Researcher: A valine in a loop of the target, a bacterial cupin, sits where both chains of this antibody Fv meet it.
The target sequence is: MATHFTVPHAHFTTGMSVYPVGEGAPMHKHNCDEQVTLLEGTGECEIGGVITPLAYLDSTYIPAGIFHCFRNMGTTPMRILWVYDTVRVTRTFAADGIEVEHLSPADLMGNALSQ
The starting heavy (HC) and light (LC) chains, each numbered sequentially, are: VH: EVQLVESGGGLIQPGGSLRLSCAASGLTLRKYAMSWVRQAPGKGLEWVSVILGESNTSYADSVKGRFTISRDNSKNTLYLQMNSLRAEDTAVYYCARQSNGLPSWGQGTLVTVSS VL: DIQMTQSPSSLSASVGDRVTITCQASQDIDTALNWYQQKPGKAPKLLIYDASKLKTGVPSRFSGSGSGTDFTFTISSLQPEDIATYYCQQGWEAPLTFGQGTRLEIK

The predicted pose of the binder on its target:
Amino acid sequence: MATHFTVPHAHFTTGMSVYPVGEGAPMHKHNCDEQVTLLEGTGECEIGGVITPLAYLDSTYIPAGIFHCFRNMGTTPMRILWVYDTVRVTRTFAADGIEVEHLSPADLMGNALSQ
Amino acid sequence: EVQLVESGGGLIQPGGSLRLSCAASGLTLRKYAMSWVRQAPGKGLEWVSVILGESNTSYADSVKGRFTISRDNSKNTLYLQMNSLRAEDTAVYYCARQSNGLPSWGQGTLVTVSS
Amino acid sequence: DIQMTQSPSSLSASVGDRVTITCQASQDIDTALNWYQQKPGKAPKLLIYDASKLKTGVPSRFSGSGSGTDFTFTISSLQPEDIATYYCQQGWEAPLTFGQGTRLEIK
């Protein structure tokens, strides 16, 4: 599940996602830089092929165009805070190579490709 | 095509031990959370255990301390070591890929614990 | 631990009927609720995940809804091949508990 905030005149996009047991963000890239911080649970990220475990409040930097994913590695929900450095965010999923607008119906279907 | 094939079930006396195996094909077990679920004859489904990552595990209270979930990634095989077996452990045991729900199941293997 | 209470425990309906099964979680599980169909002698089959999303290949007569603690599974027009036991399961946190099941029969 994803929740995001937009304010007038913002130059960035931010929100939170919660991943239950066995879930995560599928492999994708985006048109902008992203920071992701672990807020709850146990996780790992794979960024440019490098897998790194995440502890509470660890933050990652993900350059535009670099494939990455996040995986819940625990037995409780994983919560992440994400910040994109632009207001118009697109995501391209590795599984199908299709670029979609963030949080559009197509983006939400792309998250289900891991099923 | 994902296939999960359980083996190792059979008849065992109370107090005995048994190791179930779940051989996977069409998926790389290392990448996925995996669960065991059991069903006593004529009864409902009971979740038994999950393994995520290298060693993050959880167990139903009814089996804690007696059962151990593990996997051997080089053999692409999931295991359930069952010790100190009791009559109430009699069930068909299924392995399943843990994701958003359990999208892939094996056919099950019957464990009968009886004198 | 999160308890899942399924209702009813059994039900009979006629072909073409709308069938509704409910599942209640003992605490908020957001949308982490899954529905399974199990036919006699077979492994369970995932129908619906994340409360409302149909798994690929599942007929559109099956649907799910709800969030938080109260969830509903519906068969819009019952078919003869839908005879089965249906289970809900929460996926929010381990232990990943199942409801007790609903046995569905055709009149």

Modeller: That is target Val21, flanked by HC Leu52 and LC Leu96. All structures and outcomes here are computed, and no binding has been measured.

Researcher: Does the binder bind better with HC Q98W + LC W92V + LC E93N?

Modeller: No, it is predicted to be far worse. HC Gln98 grazes target Val21 and Gly22, LC Trp92 covers Val18 and Pro77, and LC Glu93 touches Thr76. The variant has no reliable pose, though losing the broad tryptophan ring of LC Trp92 plausibly hurts.

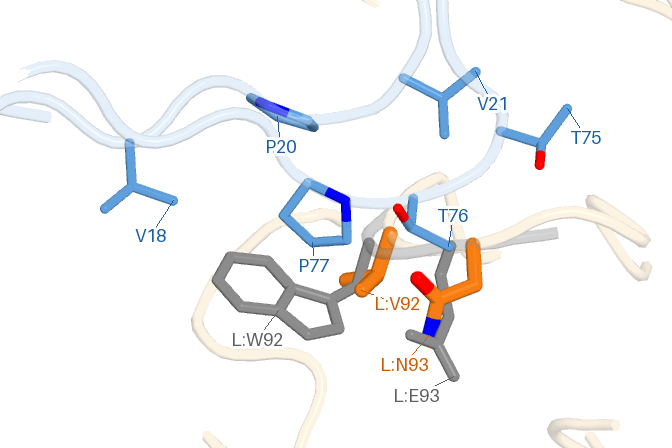
LC W92V + LC E93N near target Val18, Thr76 and Pro77, with old side chains gray, new ones orange and target residues blue. Here and below, any dashes link polar atoms that lie close in one sampled model; the discussion ignores those that don't recur across predictions.

Researcher: Does HC N56G + HC N100S + LC L96Y hold on more tightly?

Modeller: Seemingly not; its modelled grip loosens greatly. HC Asn56 hydrogen-bonds to the target's Met73 backbone, HC Asn100 to Glu23 and Gln115, and LC Leu96 touches Val21. With all these altered, no clear pose emerges and the blame cannot be divided.

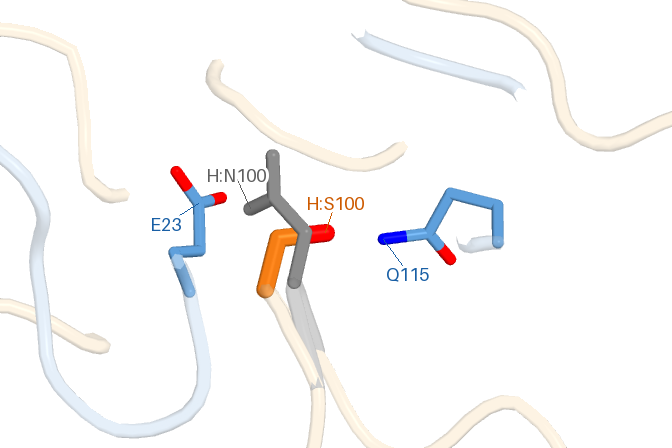
HC N100S laid onto the earlier pose, beside target Glu23 and Gln115.

Researcher: How does binding shift with HC G53R + LC L96I?

Modeller: Far downward in the prediction, with no dependable pose. Arginine may crowd target Met73, which HC Gly53 just brushes, or isoleucine may fit Val21 less well than leucine.

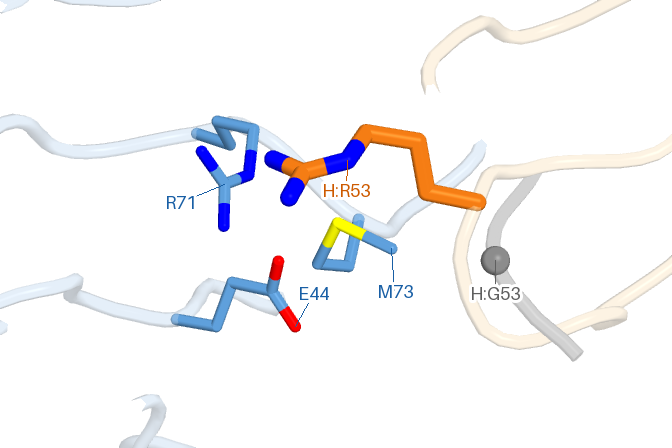
HC G53R laid onto the earlier pose, near target Glu44, Arg71 and Met73.

Researcher: Is binding better with LC E93F + LC A94V?

Modeller: Yes, it is predicted to be better, and this design becomes the incumbent. LC Phe93 extends the contact with target Thr76 to Pro77. LC Val94 keeps the backbone hydrogen bond to Thr75 and also reaches Val21. Both probably bury more nonpolar surface. Elsewhere, HC Arg30 and Lys31 gain salt bridges to target Glu44 and Glu46, while HC Ser58 leaves Thr75.

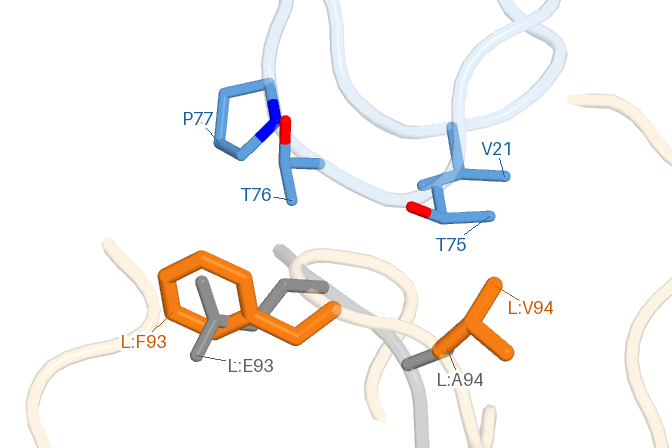
LC E93F + LC A94V against target Val21, Thr75, Thr76 and Pro77.

Researcher: Does HC N100Q + LC D30M + LC V94N grip more tightly?

Modeller: Seemingly not; the computed grip is far looser and the pose uncertain. HC Asn100 rests against target Pro20 and Glu23, while LC Asp30 hardly reaches Met1. Polar asparagine may be a poor substitute for LC Val94 beside Val21.

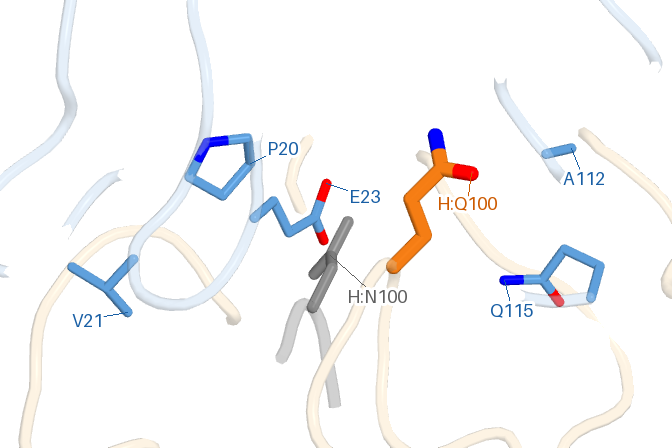
HC N100Q near target Pro20, Glu23 and Gln115.

Researcher: Which way does HC R30G + LC W92F move binding?

Modeller: Sharply downward, by prediction. Glycine gives up HC Arg30's salt bridge to target Glu44 and its contact with Ile51. The smaller ring of LC Phe92 keeps Pro77 but loses Val18 and Pro20. The HC Lys31 bridge to Glu46 and the LC Tyr49 contact with Gln115 also go.

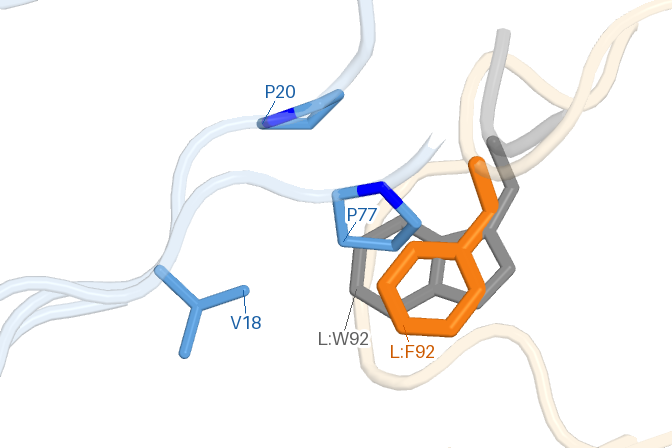
LC W92F beside target Val18, Pro20 and Pro77.

Researcher: Does LC Y49H improve binding?

Modeller: Yes, the prediction is better, making this the incumbent. Framework residue LC Tyr49 leans on target Gln115, whereas histidine makes no lasting contact, so the contacts don't explain the gain.

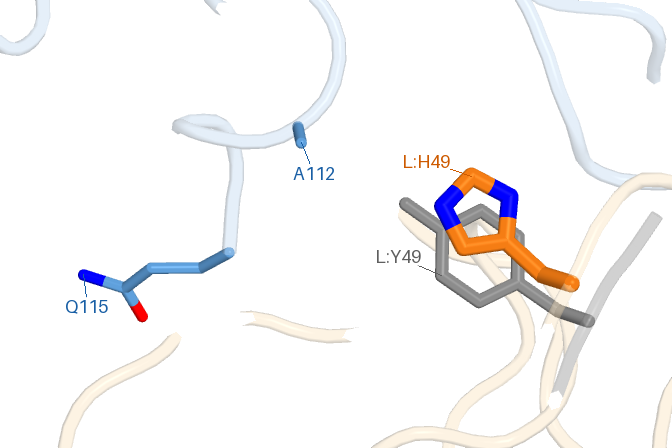
LC Y49H near target Ala112 and Gln115.

Researcher: Does HC S99K + LC G91F + LC V94E hold more tightly?

Modeller: Seemingly not; the modelled hold is far weaker, with no settled pose. HC Ser99 skims target Glu23 and its surroundings, and LC Gly91 makes a backbone hydrogen bond with Val21. Replacing LC Val94 would put a charge against nonpolar Val21, one possible cause.

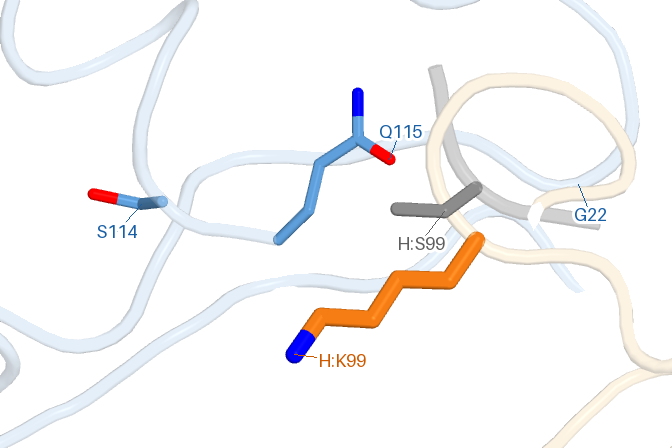
HC S99K near target Gly22, Ser114 and Gln115.

Researcher: How does binding shift with HC G101R + LC H49Y + LC S52D?

Modeller: It is predicted to fall steeply, leaving no trustworthy pose. The backbone of HC Gly101 hydrogen-bonds to target Glu23, which arginine might disturb. Neither LC residue holds a steady contact in the incumbent.

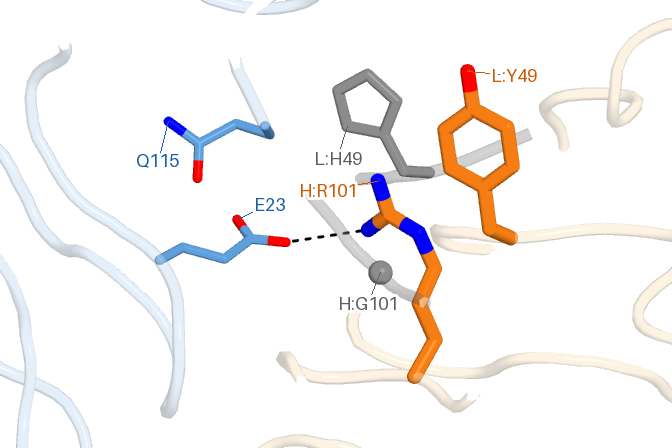
HC G101R + LC H49Y near target Glu23 and Gln115.

Researcher: Is binding better with HC G101L alone?

Modeller: No, it is predicted to be far worse, and the pose is unresolved. In this setting, leucine may disrupt the loop's backbone approach to target Glu23.

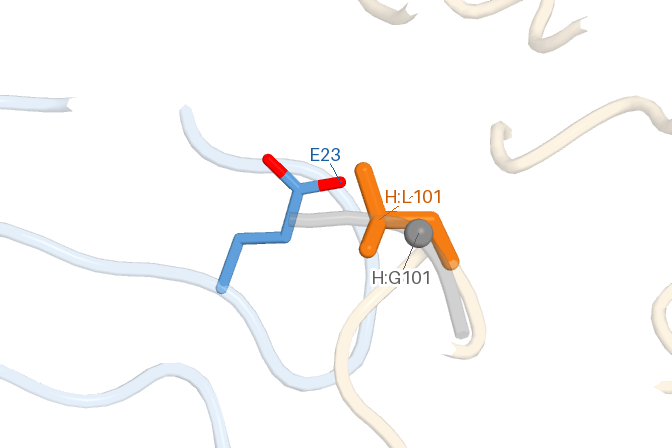
HC G101L laid onto the earlier pose, beside target Glu23.

Researcher: Does HC G53M tighten the grip?

Modeller: Seemingly not; the computed grip loosens greatly. Methionine presses against target Glu44 and Met73, which glycine only grazes. HC Gln98 and Ser99 gain hydrogen bonds, but HC Leu52 trades target Val21 for Gly74. That displacement may outweigh the new contacts.

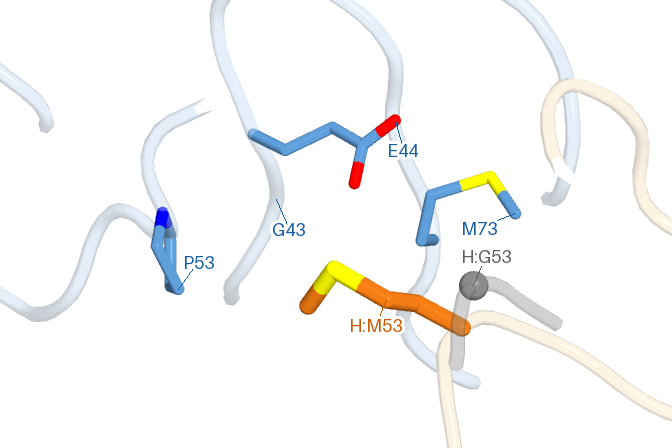
HC G53M beside target Glu44 and Met73.

Researcher: What happens to binding with HC G101V + HC L102E + LC G91K?

Modeller: It shifts upward in the prediction, giving a new incumbent. HC Val101 exchanges glycine's bond to target Glu23 for contacts with Ala112, Leu113 and Gln115, and the HC Asn100 backbone now bonds to Glu23. HC Glu102 reaches Gln115, where leucine had no steady partner. LC Lys91 keeps the backbone bond to Val21 and adds a salt bridge to Glu23. These gains apparently outweigh LC Trp92 leaving Pro20 and HC Lys31 nearing the like-charged Arg71.

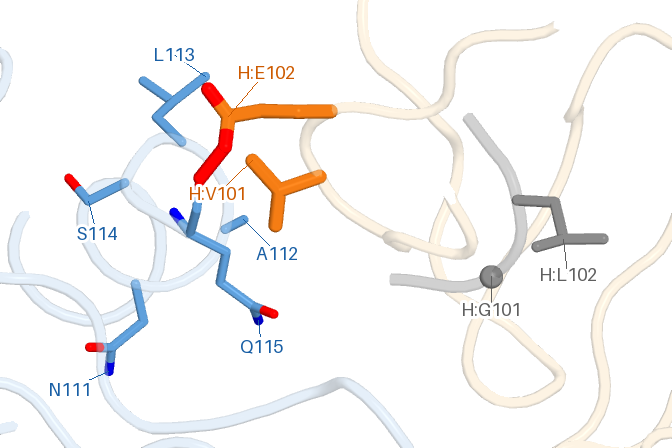
HC G101V + HC L102E beside target Ala112, Leu113 and Gln115, with the old binder laid onto the new pose.

Researcher: Does the binder do better with HC E102L + LC K91G?

Modeller: No, it is predicted to be far worse, without a credible pose. These reversions remove the side chains that meet target Gln115 and Glu23. HC Val101 evidently needs at least one of them.

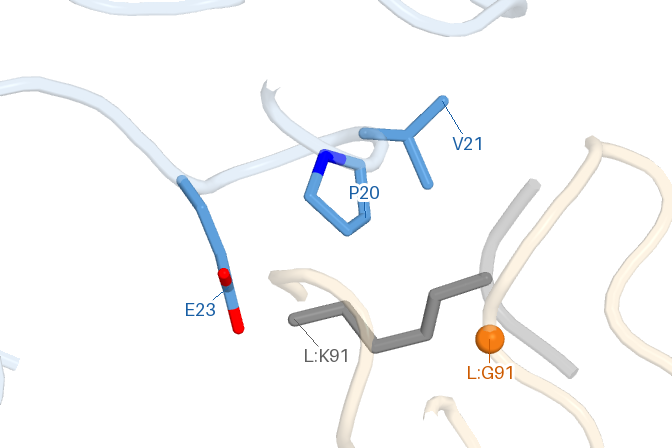
LC K91G near target Pro20, Val21 and Glu23.

Researcher: Does HC L52F + HC N56F hold more tightly?

Modeller: Seemingly not; the predicted hold is far weaker and the placement uncertain. A ring may be too bulky where HC Leu52 fits against target Val21 and Met73, and phenylalanine's side chain cannot reproduce HC Asn56's hydrogen bond to the Met73 backbone.

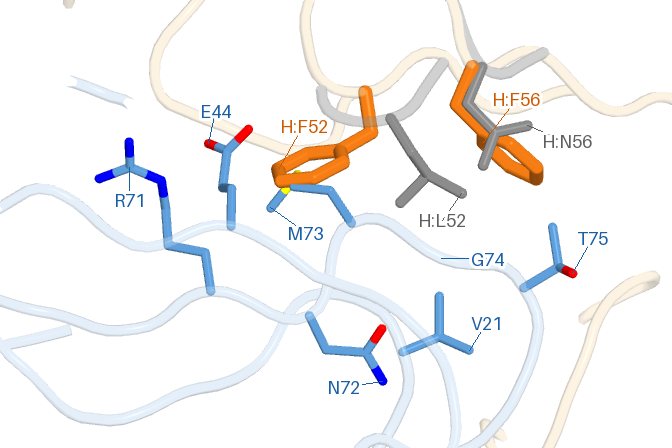
HC L52F + HC N56F laid onto the earlier pose, near target Val21, Met73 and Gly74.

Researcher: How does binding shift with HC Y32L + HC S99N + HC V101G?

Modeller: Downward, in the model. HC Leu32 grazes target Met73 as tyrosine does, and HC Asn99 gains a hydrogen bond to the Gly22 backbone. However, HC Gly101 loses valine's contacts with Ala112, Leu113 and Gln115, HC Glu102 leaves Gln115, and LC Asp50 nears the like-charged Glu23. These changes probably outweigh the new bond.

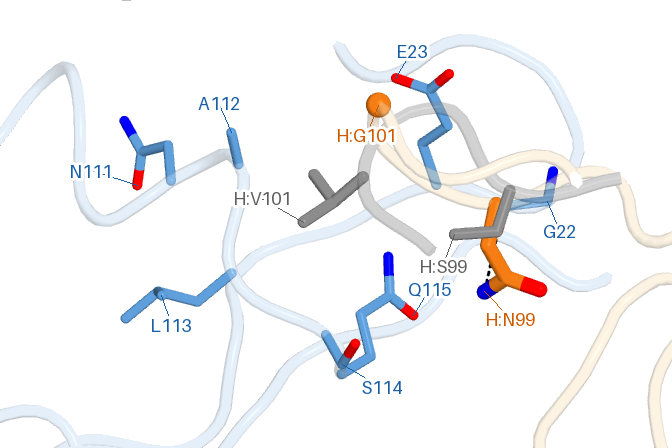
HC V101G + HC S99N near target Gly22, Ala112, Leu113 and Gln115.

Researcher: Which design is best overall?

Modeller: The one carrying HC G101V + HC L102E + LC Y49H + LC G91K + LC E93F + LC A94V. It is predicted to bind far better than the start, with a confidently modelled interface.
Its sequence is: VH: EVQLVESGGGLIQPGGSLRLSCAASGLTLRKYAMSWVRQAPGKGLEWVSVILGESNTSYADSVKGRFTISRDNSKNTLYLQMNSLRAEDTAVYYCARQSNVEPSWGQGTLVTVSS VL: DIQMTQSPSSLSASVGDRVTITCQASQDIDTALNWYQQKPGKAPKLLIHDASKLKTGVPSRFSGSGSGTDFTFTISSLQPEDIATYYCQQKWFVPLTFGQGTRLEIK

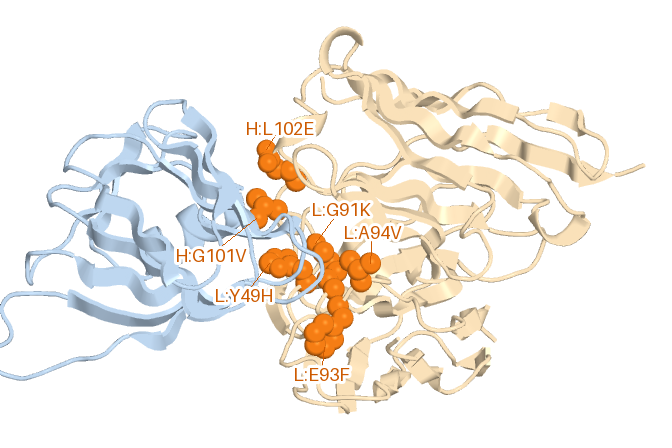
The final complex, with the target pale blue, the binder pale orange and side chains that differ from the start as orange spheres.

Researcher: What does this target want from a binder?

Modeller: The predictions favor nonpolar side chains around target Val21, from HC Leu52, LC Val94 and LC Leu96, and aromatic ones against Pro77, from LC Trp92 and Phe93. Hydrogen bonds from LC Lys91, LC Val94 and HC Asn56 hold the target backbone at Val21, Thr75 and Met73. Positive charges at HC Arg30, HC Lys31 and LC Lys91 pair with target Glu44, Glu46 and Glu23. HC Val101 suits the helix at target Ala112 and Leu113 when accompanied by HC Glu102 and LC Lys91, and histidine is preferred to tyrosine at LC 49.

They disfavor bulk in place of HC Gly53, and leucine or valine at HC 101 without supporting substitutions. Shrinking LC Trp92, making LC Val94 polar and replacing HC Asn56 or Asn100 also look risky, though that evidence comes only from combined substitutions.